# Reviewing a nanobody interface with ribonuclease VapC

The starting design is a 118-residue nanobody (VHH), modeled with all three CDR loops against a largely helical face of ribonuclease VapC from an Acidobacteriota bacterium.

Target sequence: MRTCLVDTGPFVSYLDREDTTHVDVADFLNNFKGRLTTTGAVIGEVMYFISELPYGPVSFAEFLIASQTHIVPLTASREVLSAAELMHRYRDTPMDFADATLVLLSEQTGTTEILTLDRRGFSTYRTAKGKAFSLVLR

Starting design: EVQLVESGGGLVQPGGSLRLSCAASGYNFRLFAFGWYRQAPGKGREFVAAISPVGRTHYADSVKGRFTISRDNSKNTVYLQMNSLRAEDTAVYYCAASPFFGGTTLYWGQGTQVTVSS

Structure prediction before any mutation:
Amino acid sequence: MRTCLVDTGPFVSYLDREDTTHVDVADFLNNFKGRLTTTGAVIGEVMYFISELPYGPVSFAEFLIASQTHIVPLTASREVLSAAELMHRYRDTPMDFADATLVLLSEQTGTTEILTLDRRGFSTYRTAKGKAFSLVLR
Amino acid sequence: EVQLVESGGGLVQPGGSLRLSCAASGYNFRLFAFGWYRQAPGKGREFVAAISPVGRTHYADSVKGRFTISRDNSKNTVYLQMNSLRAEDTAVYYCAASPFFGGTTLYWGQGTQVTVSS
């Protein structure tokens, strides 16, 4: 089964028709046949960005249920340390915590396909084994 | 691209019932919210009912208690059961798909005519 990591940007873009990438993101999701996966940190970021929309948080939760998106917490203290080490390594990009948790999820699952709007960041990041991410938009 | 095809319209007497269907093409039917809108001659398109991806429903006040929206994800179909029909329900009924309830409509059907007349 094909698995794709999902970053904050695409989730926000999918829920906002006025976003310039909305059509591209919706097209990918309409044709994707597989499992979406993401992290707790990404969920938190999305909820922050859409919190001002009257139905934003509820609509996002409904999407996660309907798409059966697999959410990996990555909240153990050792995992937070591993993410912090990645953030330090990529401090000049910079890498934020949500990005770091996606890199860790890639390492745990072997999945390198990612739906992201941060092409510069995810073209730069590498897993511990040196694998590059495969950006599904573009 | 998602295509929406409505069916089930027709001529019906006041007090009667009709069931509209909206067949959707595409892999991700379950991700969409769906709605029914209607347009009477000389008027703008008005909201009738909506159903969220998880089955939450919303109705215009003018149809509450008479119309029921439902969805069957196994058949990629949305329904509008219309009971106790009135002359003012006469309109072209359109199926619409959006990413969530209250979101902008991404896809429209071509419409099906409902006429309530003795």
């Amino acid at each position: 089964m094909r698995t794709c990591l999902v970053d904050t940007g695409p989730f926000v873009s999918y829920l906002d028709r006025e976003d310039t990438t909305h059509v591209d993101v919706a097209d990918f999701l309409n044709n994707f046949k597989g499992r979406l996966t993401t992290t707790g940190a990404v969920i938190g970021e999305v909820m922050y960005f859409i919190s001002e929309l009257p139905y934003g948080p509820v609509s996002f939760a409904e999407f996660l249920i309907a798409s059966q998106t697999h959410i990996v917490p990555l909240t153990a203290s050792r995992e937070v340390l591993s993410a912090a080490e990645l953030m330090h390594r990529y401090r000049d990009t910079p890498m934020d915590f949500a990005d770091a948790t996606l890199v860790l999820l890639s390492e745990q699952t072997g999945t390198t396909e990612i739906l992201t709007l941060d092409r510069r960041g995810f073209s730069t990041y590498r897993t511990a084994k040196g694998k590059a991410f495969s950006l599904v938009l573009r | 691209e998602v295509q929406l095809v409505e069916s089930g319209g027709g001529l019906v007497q006041p007090g009667g019932s009709l069931r509209l269907s909206c067949a959707a093409s595409g892999y991700n039917f379950r991700l969409f919210a769906f709605g029914w809108y209607r347009q009477a001659p000389g008027k703008g398109r008005e909201f009738v009912a909506a159903i969220s991806p998880v089955g939450r429903t919303h109705y215009a006040d003018s149809v509450k208690g008479r119309f029921t929206i439902s969805r069957d994800n196994s058949k990629n179909t949305v329904y509008l059961q219309m009971n106790s029909l009135r002359a003012e329900d006469t309109a072209v009924y359109y199926c619409a798909a959006s990413p969530f309830f209250g979101g902008t409509t991404l896809y429209w059907g071509q419409g099906t005519q409902v006429t309530v007349s003795s």

Numbering is sequential along each chain and follows no antibody scheme. In CDR1, binder Tyr27, Asn28 and Phe32 sit by target Asn30 and Lys33, while Leu31 rests on target Phe63, Ala66 and Ser67. In CDR2, Ser52 and Val54 meet target Glu62. In CDR3, Pro99 lies against target Tyr14, Phe100 against Leu15 and Ser59, and Phe101 against Tyr55.

All structures and binding outcomes here are computed predictions, not measurements. Each step is compared with the parent sequence, the best design up to that point, and substitutions always refer to the binder.

## CDR2 and CDR3, from Glu62 to Tyr14

The first step makes V54I and F101Y, and predicted affinity stays about the same. Ile54 covers target Glu62 and Ile65 as valine does, so its extra carbon finds no new partner. Tyr101 keeps the contact with target Tyr55 and adds a hydrogen bond from its backbone to Ser59. Neither substitution is kept.

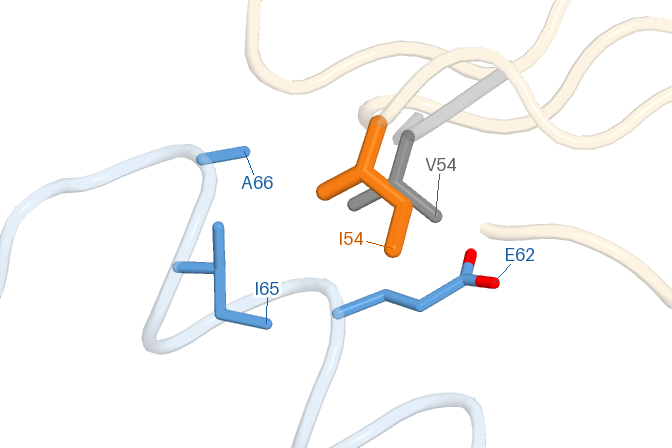
V54I beside target Glu62, Ile65 and Ala66, with the old side chain gray, the new one orange and target residues blue. These views use one predicted model apiece and draw its polar contacts as dashes; the description keeps to bonds found in a majority of the models.

The next step pairs P99Y with L106A, and all told the variant is predicted to bind more strongly. Pro99 only rests on target Tyr14, whereas Tyr99 also hydrogen-bonds to it through the backbone and reaches Ala26. Ala106 grazes target Arg17, where leucine has no stable contact. Binder Phe101 trades packing on Tyr55 for a backbone hydrogen bond to Ser59. The tyrosine's reach is a plausible cause, though it is not tested alone. Both substitutions enter the parent sequence.

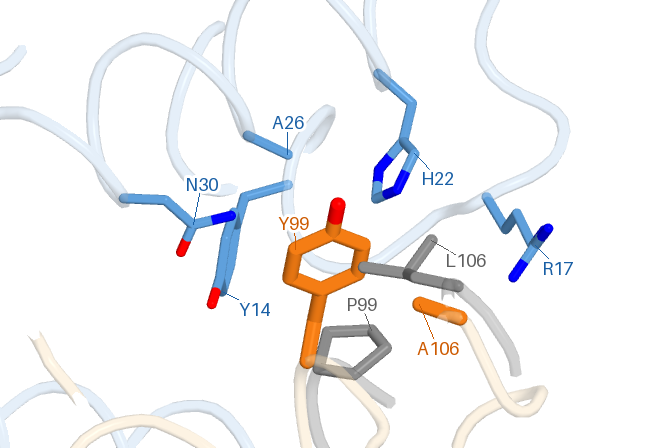
P99Y and L106A with target Tyr14, Arg17, His22, Ala26 and Asn30.

## The Phe63–Ala66 patch and the interface edges

If L31M, P53V and V54F go ahead, the parent sequence is expected to remain by far the better binder. The variant has no reliable modeled placement. In the parent sequence, Leu31 and Val54 fit against the target helix spanning Glu62 to Ser67, which Pro53 only brushes. Bulkier side chains may crowd that helix, and losing proline may loosen CDR2.

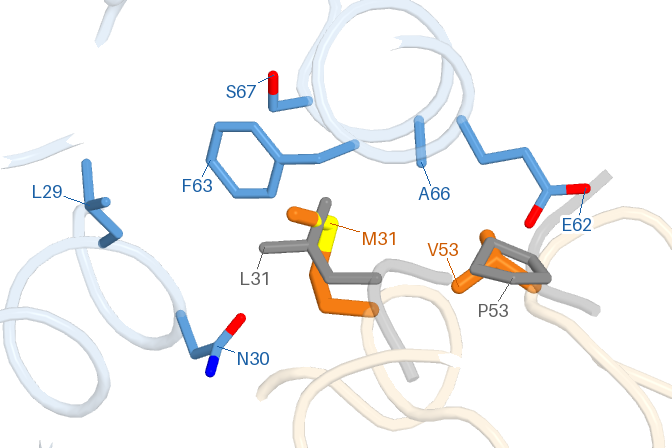
L31M and P53V with target Leu29, Asn30, Glu62, Phe63, Ala66 and Ser67.

The Y27N and G102K variant looks, in the model, like a much worse binder than the parent sequence. It removes a ring lying on target Asn31 and Lys33, and puts a long, charged side chain where glycine skims target Tyr55. Its position on the target is uncertain, so neither substitution can be singled out.

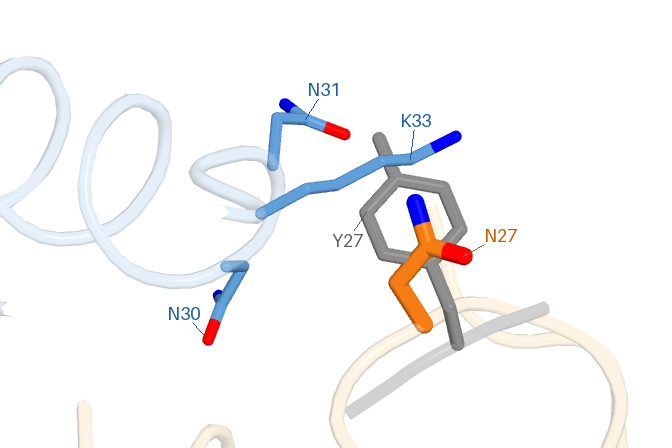
Y27N near target Asn30, Asn31 and Lys33, with the variant overlaid on the earlier design's pose.

For R30Y, Y99R and T104W, the predicted binding verdict is unfavorable, and the set is dropped. Binder Arg30 makes only glancing contact with target Ala66 and Gln68, but Tyr99 packs against Tyr14 and Ala26, and Thr104 against Arg17. A positive charge at 99 and a bulky ring at 104 may suit those sites poorly, although no dependable complex emerges to show it.

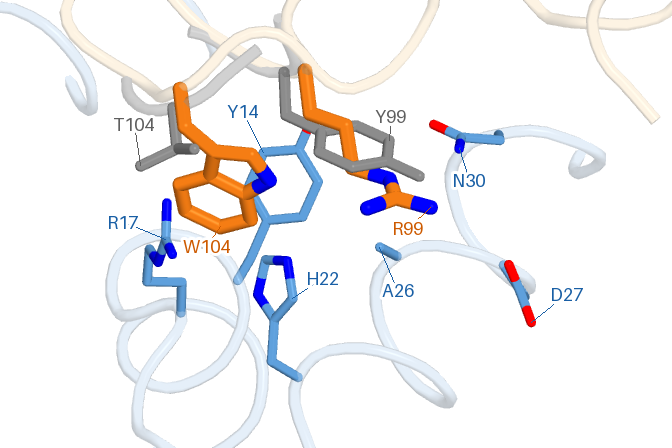
Y99R and T104W with target Tyr14, Arg17, His22, Ala26, Asp27 and Asn30.

## Around Arg17 and the Ser59–Glu62 helix

Combining F100Y, F101Y and T105P greatly strengthens predicted binding. Phe100 rests on target Leu15 and Ser59, whereas Tyr100 packs against Tyr14 and Leu15 and hydrogen-bonds to the backbone of Leu15 and Arg17. Its hydroxyl offers a polar anchor that phenylalanine lacks. Tyr101 keeps the backbone bond to Ser59 and spreads across target Tyr55, Val58, Ser59 and Glu62.

Position 105 goes from grazing Arg17 to bonding with it through the backbone, perhaps because proline steadies the loop. Binder Thr104 also gains a hydrogen bond to Arg17, while Tyr99 loses its packing on Tyr14. The gain belongs to the set, especially as F101Y brought no net benefit alongside V54I. All three are carried forward.

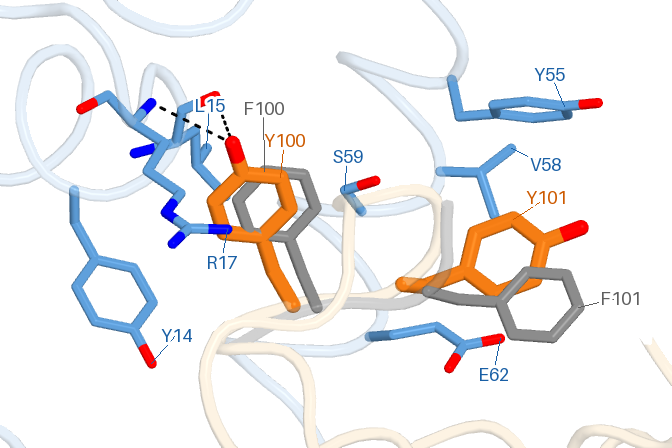
F100Y and F101Y with target Tyr14, Leu15, Arg17, Tyr55, Val58, Ser59 and Glu62.

With L31G, Y100Q and P105F, predicted affinity goes down sharply, and the model cannot place the binder convincingly. Glycine removes the side chain covering target Phe63 and Ala66, glutamine removes the ring against Tyr14 and Leu15, and phenylalanine lifts the proline constraint beside Arg17. Any of these could contribute.

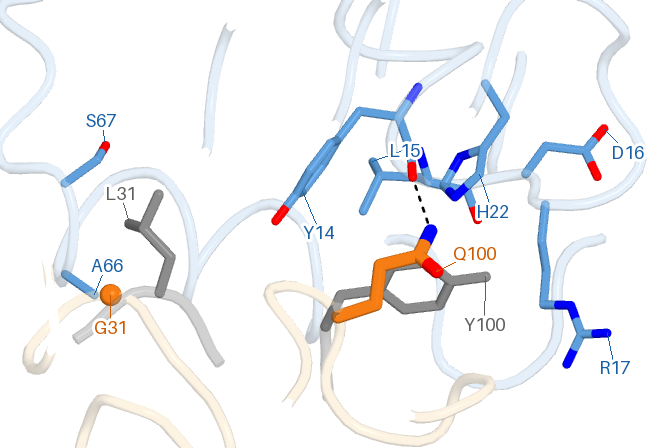
Y100Q and L31G with target Tyr14, Leu15, Asp16, Arg17, His22, Ala66 and Ser67.

All told, the Y101K and T104Y variant is predicted to bind far more weakly. No trustworthy arrangement is found. Lysine probably cannot reproduce the broad packing of Tyr101, even with the acidic target Glu62 nearby, and tyrosine may be too large where Thr104 bonds to Arg17.

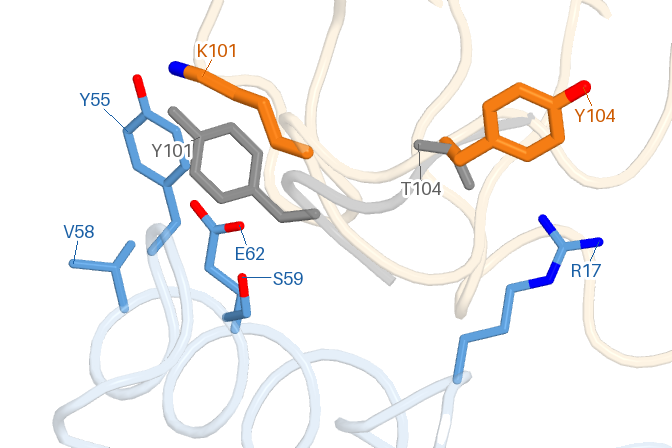
Y101K and T104Y with target Arg17, Tyr55, Val58, Ser59 and Glu62.

Should P53T and V54T go ahead, the parent sequence is expected to stay well in front. Threonine resembles valine in shape but brings a hydroxyl to the position facing target Glu62 and the nonpolar Ile65. The light contact of Pro53 with Glu62 and Ala66 hardly explains such a loss, so loop shape may matter. The variant's binding mode is unresolved.

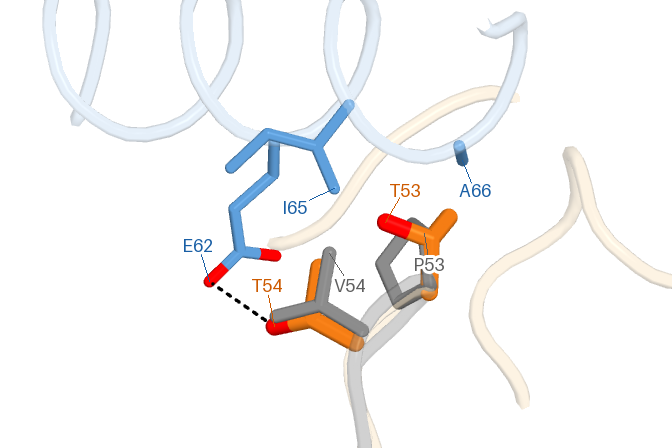
V54T and P53T with target Glu62, Ile65 and Ala66.

The L31I, R56K and Y99Q variant looks like a far worse binder by prediction. Ile31 keeps leucine's partners, but Lys56 loses the salt bridge that arginine makes with target Glu62. Gln99 rests on Tyr14, giving up tyrosine's backbone bond there and its reach to His22 and Ala26. Binder Tyr100 also loses its packing on Tyr14 and its bonds to Leu15 and Arg17, suggesting that these neighboring CDR3 residues depend on each other.

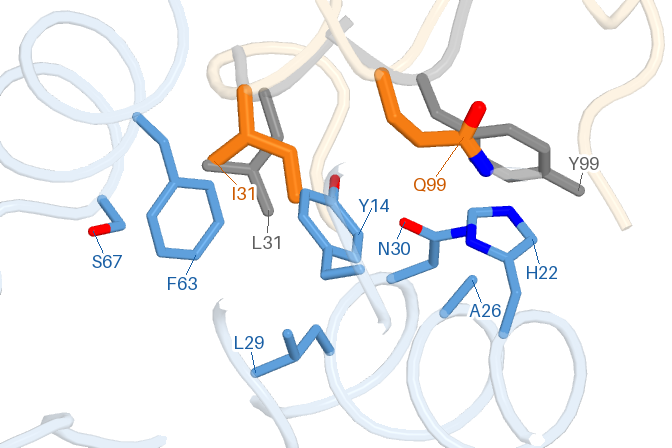
L31I and Y99Q with target Tyr14, His22, Ala26, Leu29, Asn30, Phe63 and Ser67.

For Y101N and P105R, the computed verdict is strongly unfavorable. Asparagine is probably too small to cover the surface from target Tyr55 to Glu62, and Arg105 would put a positive charge near target Arg17. With no credible docked structure, both explanations are tentative.

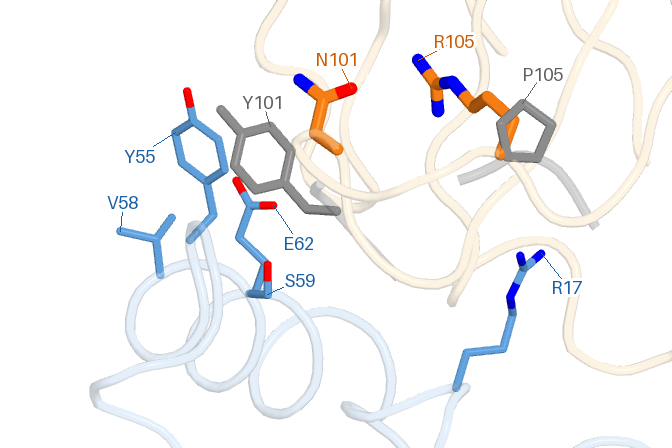
Y101N and P105R with target Arg17, Tyr55, Val58, Ser59 and Glu62.

## CDR1 at Asn30

The modeled consequence of Y27N with N28L is strengthened binding. Asn27 leaves tyrosine's contacts with target Asn31 and Lys33, and instead packs against Asn30 and hydrogen-bonds to it, using both backbone and side chain. Leu28 gives up asparagine's bonds to the backbone of target Leu29 and Asn30 and lies against both residues. In effect, the polar role moves to 27 and a nonpolar side chain meets Leu29.

Elsewhere, binder Pro53 settles onto Glu62 and Tyr99 regains its packing on Tyr14. Y27N also appeared in the weaker variant with G102K, so its effect may depend on its companions. Both substitutions join the parent sequence.

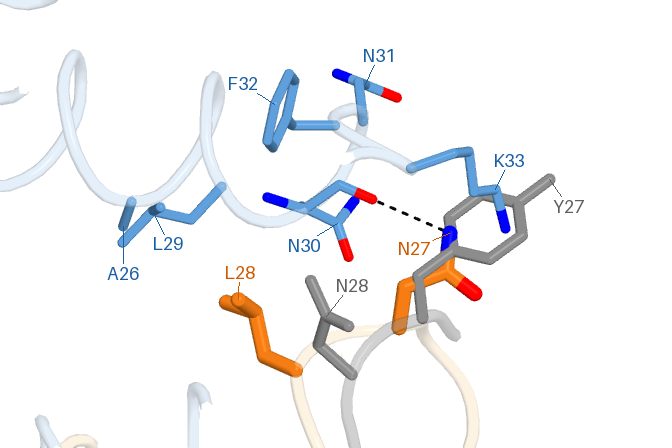
N28L and Y27N with target Ala26, Leu29, Asn30, Asn31, Phe32 and Lys33.

## Hydroxyl groups in CDR2 and CDR3

With S52G and T104I, predicted affinity drops steeply. Gly52 loses serine's hydrogen bond to target Glu62, and Ile104 keeps only the backbone bond to Arg17. Binder Val54 also loses its backbone bond to Glu62, while Tyr100 lets go of Arg17 and touches Ser59. The two small hydroxyl side chains may help position their loops.

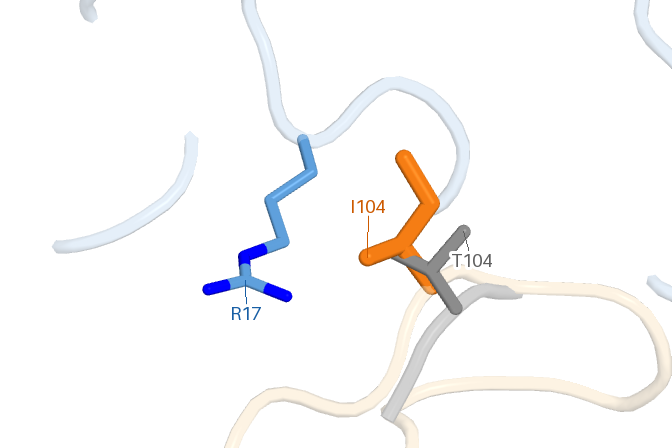
T104I beside target Arg17.

All told, the Y100F and Y101F variant is expected to bind much more weakly. Phe100 falls back on target Leu15 and Ser59, without tyrosine's bonds to the Leu15 and Arg17 backbone, and Phe101 only skims Tyr55, Ser59 and Glu62. Binder Pro53, Val54 and Thr104 lose contacts too. Only two hydroxyls are removed, so at least one appears important.

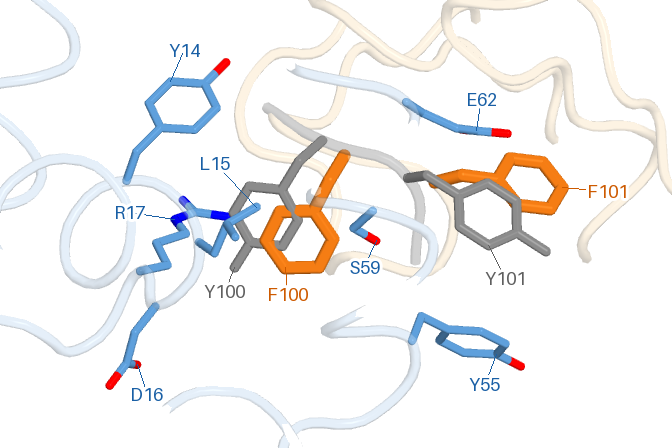
Y100F and Y101F with target Tyr14, Leu15, Asp16, Arg17, Tyr55, Ser59 and Glu62.

If G26Q and Y101F go ahead, the parent sequence is predicted to remain much the better binder. Phe101 keeps the backbone bond to target Ser59 but loses tyrosine's broad packing. Gln26 makes no lasting contact where glycine brushes target Asn30, and neighboring Asn27 loses its hold on that residue. New contacts from binder Arg30 to Ala66 and from Tyr100 to Ser59 do not compensate. Either substitution could be responsible.

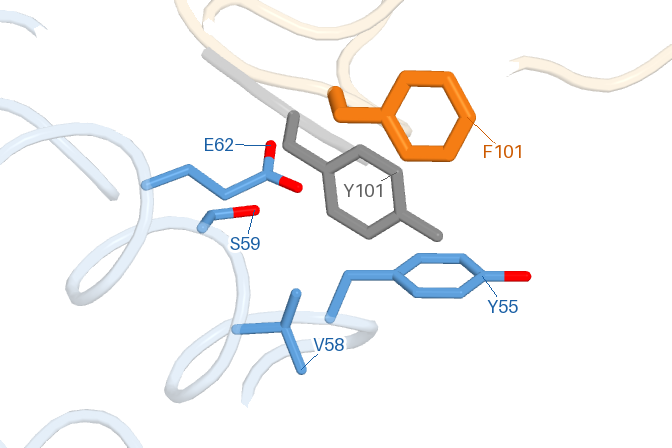
Y101F with target Tyr55, Val58, Ser59 and Glu62.

## The interface as a whole

The best design carries Y27N, N28L, P99Y, F100Y, F101Y, T105P and L106A. It is predicted to bind far better than the starting design, with a confidently modeled interface.

Final design: EVQLVESGGGLVQPGGSLRLSCAASGNLFRLFAFGWYRQAPGKGREFVAAISPVGRTHYADSVKGRFTISRDNSKNTVYLQMNSLRAEDTAVYYCAASYYYGGTPAYWGQGTQVTVSS

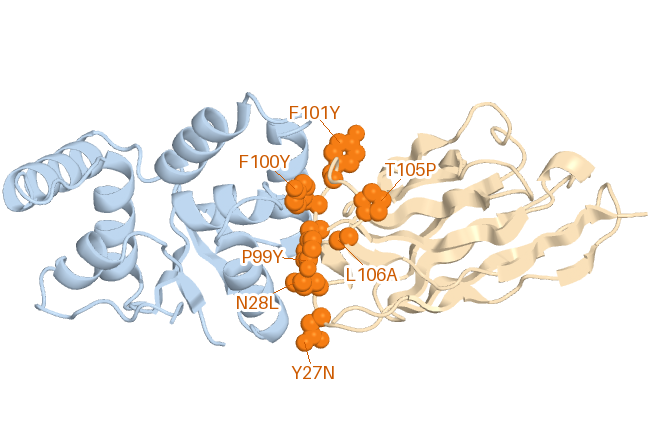
The whole final complex, with the target pale blue, the binder pale orange and side chains that differ from the start as orange spheres.

The predictions favor three tyrosines in CDR3: 99 reaching from target Tyr14 to Ala26, 100 bonding to the Leu15 and Arg17 backbone, and 101 covering Tyr55, Val58, Ser59 and Glu62. Small residues follow, with Thr104, Pro105 and Ala106 gathered around target Arg17.

At target Glu62, they favor a hydroxyl at binder position 52, arginine at 56, and compact, nonpolar Pro53 and Val54 between them. In CDR1, they favor a hydrogen-bonding asparagine at 27 for target Asn30, with leucines at 28 and 31 for the Leu29 and Phe63 patches.

The predictions argue against replacing the CDR3 tyrosines, removing the hydroxyls at 52 and 104, adding bulk at 104, or giving up the prolines at 53 and 105 and the glycines at 26 and 102. Because substitutions were made in groups, these are warnings about combinations, and the cost of each alone remains uncertain.